# Reviewing a minibinder for a Corynebacterium DUF2218 protein

The target is a DUF2218 domain-containing protein from Corynebacterium, possibly shown here as a single domain.

Target sequence: MTTESTAHVITDRPGRYGKQLTSHLGRRLQSSWDAEAEHGQITFGGEEFSGGLVGEVTLTAAEGTLLLELTTEEQHVEQIESVVGRHLVGFGKKDELNVSFERSNGTAGTSYTAADAPGPKPREER

Starting minibinder, 63 residues: MDKEEIEEMYEELYKDYLLVKNNQHRFSDKDILDYISYIKSIEENEKFEEIIEMAYQILKERQ

Co-folded model of the target and the binder:
């Protein structure tokens, strides 16, 4: 079952982050970024390194916001949200980005902050 | 990545390095190797290689 997931990321630098995320994921995934239009896309094509994720992401920079639109299957949506959201908040730690996804299928989307960024997490006392 | 992006990312990576170095008992060898792998995934450049080498030095000292 195909679903859509959307996040509106508030930032004064939406083009910067759209380009940065597209470039980073584009090292291993098919992607494009149109600097004049400030619009791009990233395609998950079922690659083994991603765990077989399939879906499309579009990124649109507008004044004060970066619009993220995911189109994928229900079984992939949470993991794609995680890949996109965690990397974006990692790149945007200085700006304290928040990414919250809303899904068309009525289920709760995931949300990400700087605490969710990739990076070393200290273990609890053990 | 352009120069400004590299510098901003380096600052955040270096903070992560200091967290590991100053709290080594709270991180496994795998945690440190995963951190190194993440840095490598971002971009190949001299500043990121510096952090990678420093993180490997932590692993070496734990032997």
């Amino acid at each position: 079952m195909t679903t859509e997931s959307t996040a509106h990321v508030i930032t004064d630098r939406p083009g910067r982050y759209g380009k940065q995320l597209t470039s980073h994921l584009g090292r291993r995934l098919q992607s494009s970024w149109d600097a004049e239009a400030e619009h791009g896309q990233i395609t998950f094509g079922g690659e083994e390194f991603s765990g077989g994720l399939v879906g499309e992401v579009t990124l649109t920079a507008a004044e004060g916001t970066l619009l993220l639109e995911l189109t994928t299957e229900e079984q992939h949506v949470e993991q794609i949200e995680s890949v996109v959201g965690r990397h974006l908040v990692g790149f945007g730690k200085k700006d304290e980005l928040n990414v919250s996804f809303e899904r068309s299928n009525g289920t709760a989307g995931t949300s990400y902050t700087a605490a969710d960024a990739p990076g070393p997490k200290p273990r609890e006392e053990r | 990545m352009d120069k400004e992006e590299i510098e901003e990312m380096y600052e955040e990576l270096y903070k992560d390095y200091l967290l590991v170095k100053n709290n080594q008992h709270r991180f496994s060898d795998k945690d440190i190797l995963d951190y190194i792998s993440y840095i490598k995934s971002i971009e190949e450049n001299e500043k990121f290689e510096e952090i990678i080498e420093m993180a490997y030095q932590i692993l070496k000292e734990r032997q």

The site combines a largely basic helical surface, including target R16, H24, R27, F91, K93 and K94, with loop residue R13 and a proline-rich loop from P118 to E125. Every structure and binding effect here is a computational prediction, and none is measured. Each variant is built on, and compared with, the best design so far, called the incumbent.

## 1. Position 28

The change is S to E at position 28, where the binder's loop serine hydrogen-bonds to target R123. According to the structural model, it increases binding, and the variant becomes the incumbent. E28 forms a salt bridge with R123 and lies against it, while binder R26 gains contact with target E125. The longer side chain probably offers the arginine more surface.

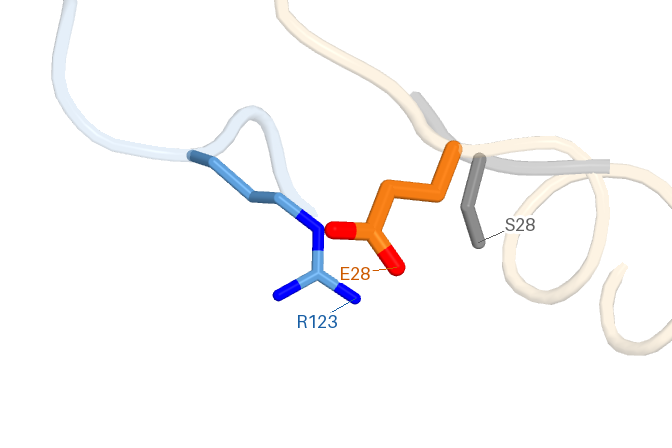
S to E at position 28 beside target R123, with the old side chain gray, the new one orange and target residues blue. The close-ups each come from a single predicted structure, whose polar contacts are dashed; the text follows the consensus of the predictions, so the two can differ.

## 2. Positions 12 and 26

The changes are E to I at position 12, which rests on target K93, and R to Y at position 26, which contacts target P122, R123 and E125. In predicted binding, the pair roughly matches the incumbent, which stays. Both new residues keep the packing, and Y26 retains the backbone-to-backbone hydrogen bond to R123 but loses arginine's additional bond. Small gains and losses may cancel.

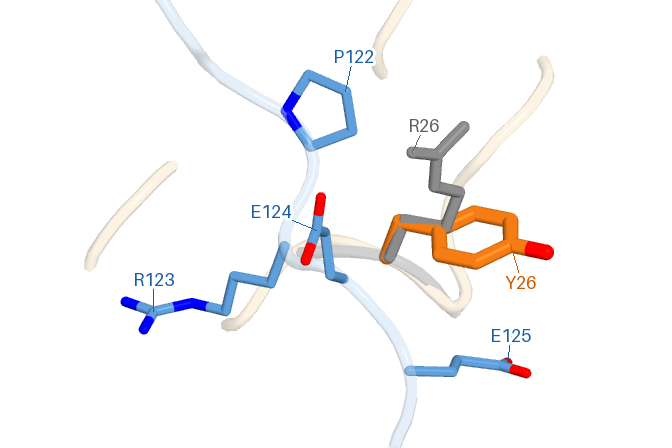
R to Y at position 26, with target P122 through E125.

## 3. Position 10

The change is Y to E at position 10, a first-helix residue with no lasting target contact. So changed, the binder is expected to bind about as strongly, and the incumbent stays. E10 also finds no partner, suggesting that extra negative charge does little away from the interface.

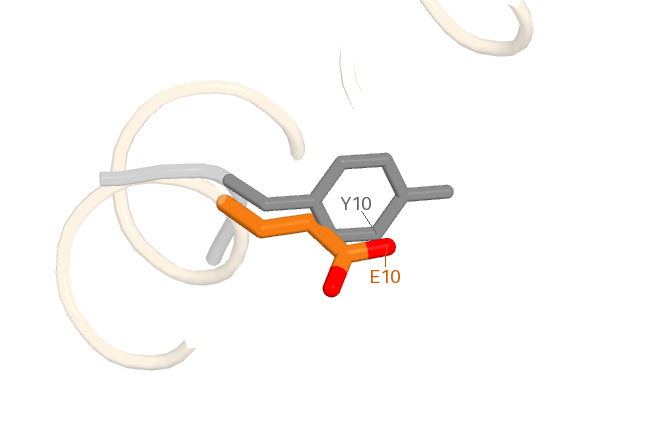
Y to E at position 10, with no target residue near enough to draw.

## 4. Position 8

The change is E to Q at position 8, in the first helix, where glutamate pairs with target R13 and R16 and leans on K94. Predicted binding drops far below the incumbent's. Q8 keeps only the K94 contact, and binder D16 loses its salt bridge to target K93. New bridges from binder E4 and E5 do not compensate. Since glutamine is nearly the same size, the missing charge is the likely cause.

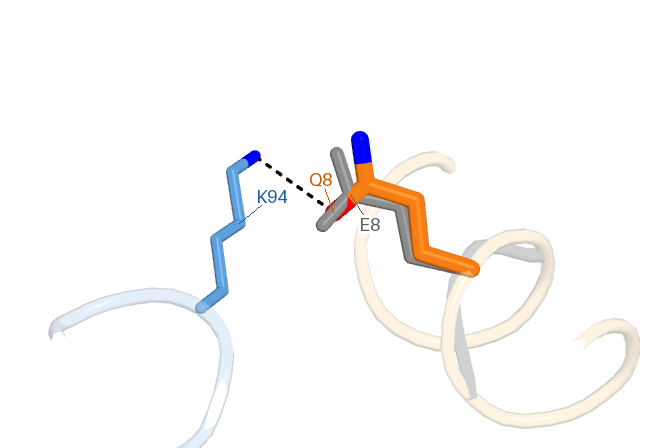
E to Q at position 8 near target K94, with the old binder laid onto the new pose.

## 5. Positions 8 and 27

E to Q at position 8, within the target's basic cluster, accompanies F to V at position 27, whose ring covers target P120, K121 and P122. According to the model, binding decreases sharply, and the incumbent stands. No reliable pose emerges. Q8 alone is already very costly, so the effect of V27 cannot be judged.

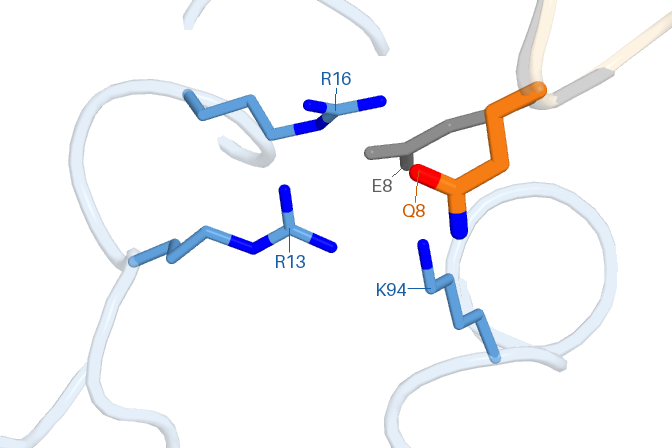
E to Q at position 8 near target R13, R16 and K94, with the variant laid onto the earlier pose.

## 6. Positions 13 and 16

The changes are L to F at position 13, which has no persistent target contact, and D to W at position 16, which bridges to target K93 and touches P120. This pair is predicted to underperform the incumbent. F13 gains no contact, and W16 keeps P120 but cannot pair with the lysine. Losing the aspartate is a plausible cause, though F13 may contribute.

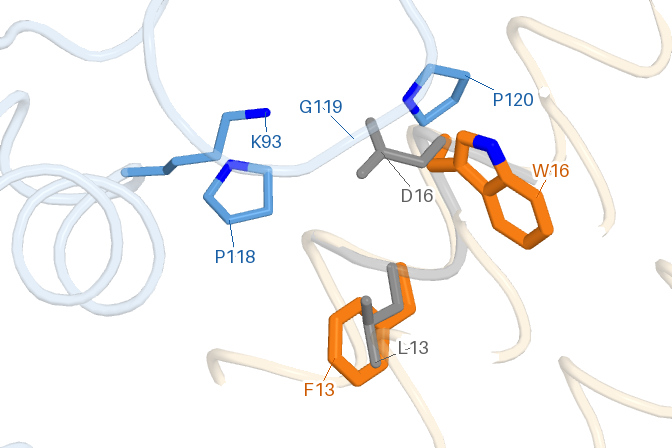
D to W at position 16 and L to F at position 13, with target K93, P118, G119 and P120.

## 7. Positions 12 and 35

The changes are E to L at position 12, against target K93, and Y to R at position 35, a second-helix residue resting on target P120. With both, the binder is expected to bind far less strongly, so neither is kept. The model cannot place it with confidence. Arginine may be a poor substitute for a ring near this basic surface, but the two changes are not separated.

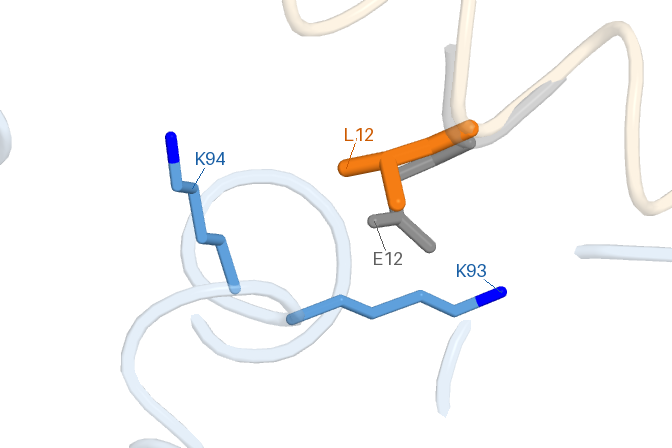
E to L at position 12 near target K93 and K94, with the variant laid onto the earlier pose.

## 8. Positions 12 and 35

E to I at position 12 comes with Y to F at position 35; the old residues contact target K93 and P120, respectively. Modelled binding moves upward, and both changes enter the incumbent. I12 and F35 keep the same partners, and binder S41 gains a backbone hydrogen bond to target R27. Nonpolar groups may better suit lysine's carbon chain and proline's ring. I12 brings no net gain alongside Y26, which hints at F35 without isolating it.

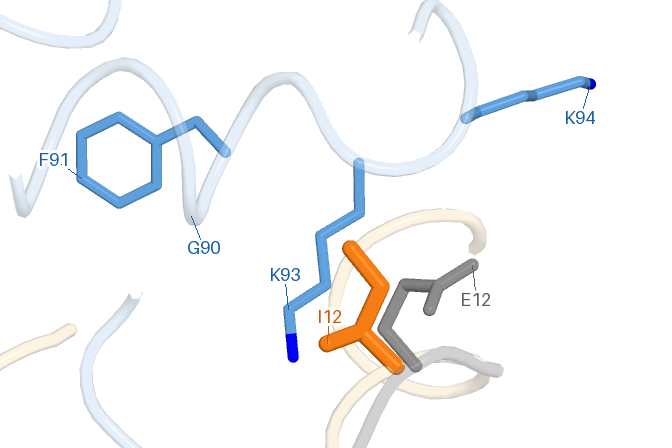
E to I at position 12, with target G90, F91, K93 and K94.

## 9. Positions 8 and 28

The changes are E to M at position 8, which bridges to target R13, R16 and K94, and E to I at position 28, which pairs with target R123. The model has binding decreasing greatly, so the incumbent stays. M8 merely grazes target F91, while I28 lies against R123 without a salt bridge. Given the Q8 result, losing the charge at position 8 could explain the decline.

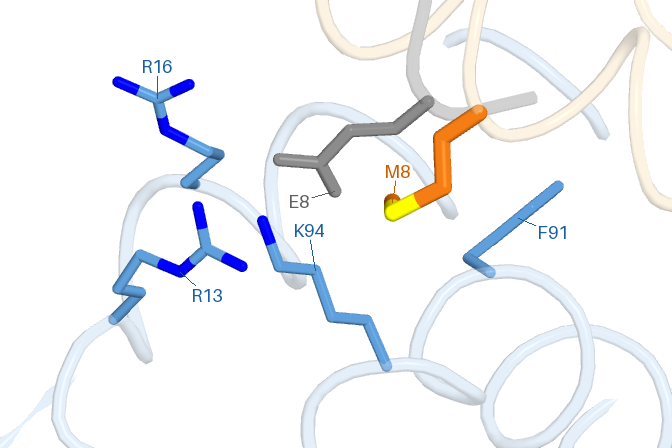
E to M at position 8, with target R13, R16, F91 and K94.

## 10. Position 42

The change is I to V at position 42, a loop residue that only brushes target H24 and R27. The variant's predicted binding about matches that of the incumbent, which remains. V42 makes a backbone hydrogen bond to R27, and binder D2 pairs with target K19, without evident benefit. Trimming a marginal side chain apparently costs little.

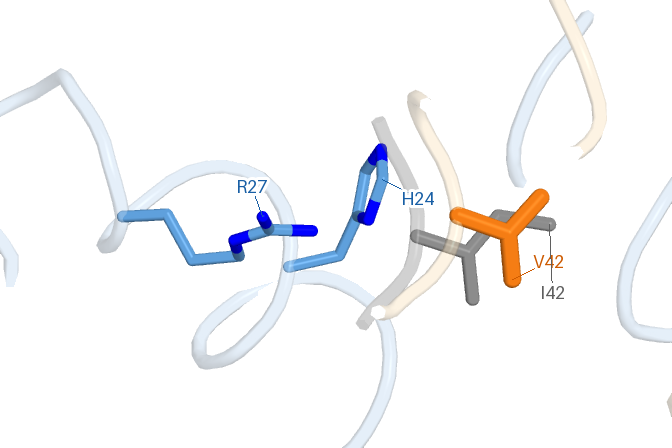
I to V at position 42, with target H24 and R27.

## 11. Positions 28 and 44

The changes are E to Q at position 28, the salt-bridge partner of target R123, and E to D at position 44, a loop residue without a regular contact. The binder is expected to bind about as strongly, and neither is adopted. Q28 hydrogen-bonds to R123 and still lies against it, while D44 skims target R27. Charge at position 28 seems dispensable.

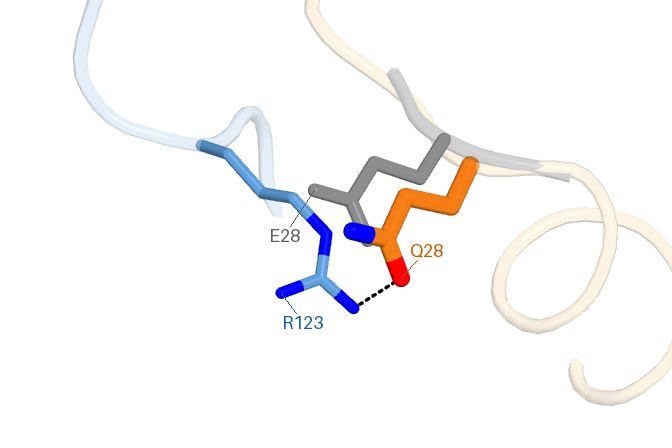
E to Q at position 28, beside target R123.

## 12. Position 16

The change is D to V at position 16, which touches target P120 and, in some models, bridges to K93. Computed binding falls far below the incumbent's. V16 keeps P120, but binder L19 loses target P122 and binder S41 loses its bond to target R27. Neither valine nor the earlier tryptophan can pair with K93, so the acid may help seat the binder.

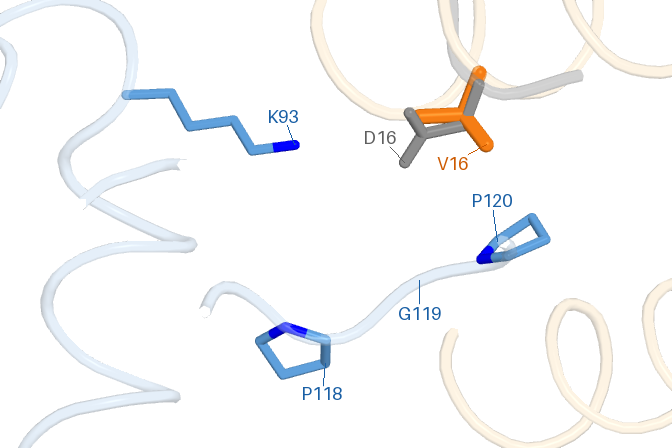
D to V at position 16, with target K93, P118, G119 and P120.

## 13. Positions 4 and 27

The changes are E to A at position 4, which bridges to target R13 and R16, and F to S at position 27, which spans target P120 to P122. According to the model, binding decreases steeply, and the incumbent holds. There is no dependable pose to inspect. Serine cannot cover the prolines as a ring does, but the lost acid could also matter.

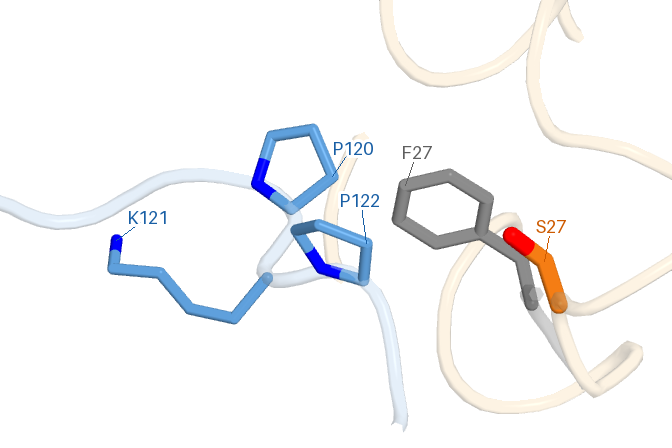
F to S at position 27 near target P120, K121 and P122, with the variant laid onto the earlier pose.

## 14. Position 4

The change is E to L at position 4, again replacing a partner of target R13 and R16. The variant is predicted to roughly match the incumbent and is not adopted. L4 makes only glancing contact with either arginine. These salt bridges thus seem expendable, pointing toward S27 as the previous variant's problem, although A4 is untested alone.

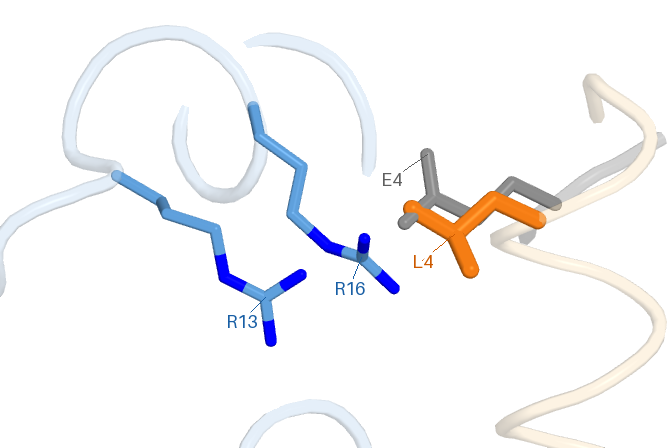
E to L at position 4, with target R13 and R16.

## 15. Positions 41 and 42

The changes are S to T at position 41, which makes a backbone hydrogen bond to target R27, and I to F at position 42, which brushes target H24 and R27. Together they are expected to make the binder bind more strongly, and the variant becomes the incumbent. T41 keeps its bond and adds one to H24, while F42 settles against H24 and target F91. The larger ring plausibly fills space that isoleucine and valine leave open, though either change could supply the gain.

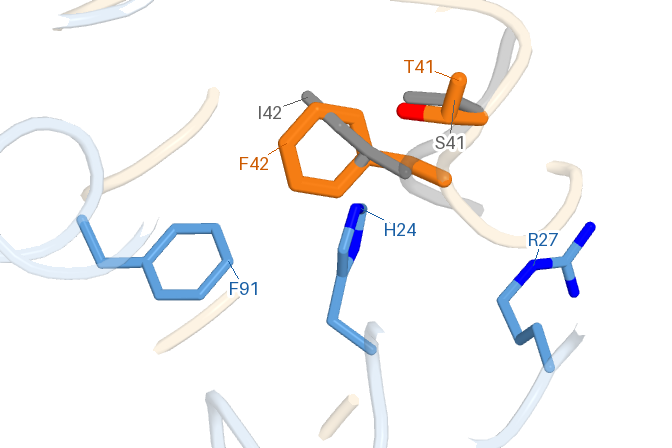
I to F at position 42 and S to T at position 41, with target H24, R27 and F91.

## 16. Position 28

The change is E to Y at position 28, which now rests on target R123 without a salt bridge. Modelled binding moves neither up nor down appreciably, so the incumbent stays. Y28 also lies against R123, supporting the inference that reach matters more than charge here.

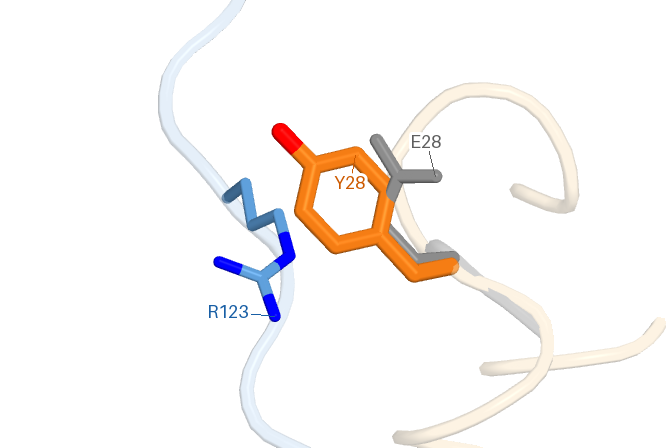
E to Y at position 28, beside target R123.

## What this target wants from a binder

The best design is variant 15, carrying I12, E28, F35, T41 and F42. Its modelled interface is confident, and its predicted binding is far better than the starting design's.

Final sequence: MDKEEIEEMYEILYKDYLLVKNNQHRFEDKDILDFISYIKTFEENEKFEEIIEMAYQILKERQ

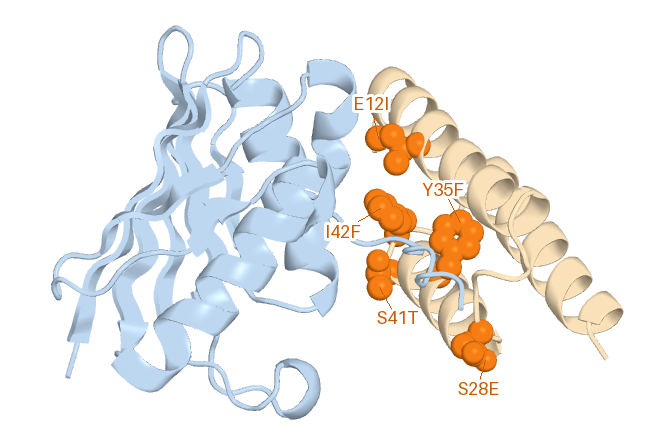
The final complex, with the target pale blue, the binder pale orange and side chains that differ from the start as orange spheres.

The predictions favor acids at two binder positions: E8 among target R13, R16 and K94, and D16 beside K93 and P120. Every variant that neutralizes either fares worse. Position 4 tolerates leucine, and position 28 appears to need only a side chain long enough to lie along target R123.

They also favor aromatic cover for the target's prolines from F27 and F35, with I12 against K93. Small residues at 27 and arginine at 35 are best avoided, though each appears only in paired changes. Binder R26 holds the same target loop partly through its backbone. Just around the end of the second helix, the predictions favor T41 and F42 together, combining hydrogen bonds to target H24 and R27 with a ring against H24 and F91.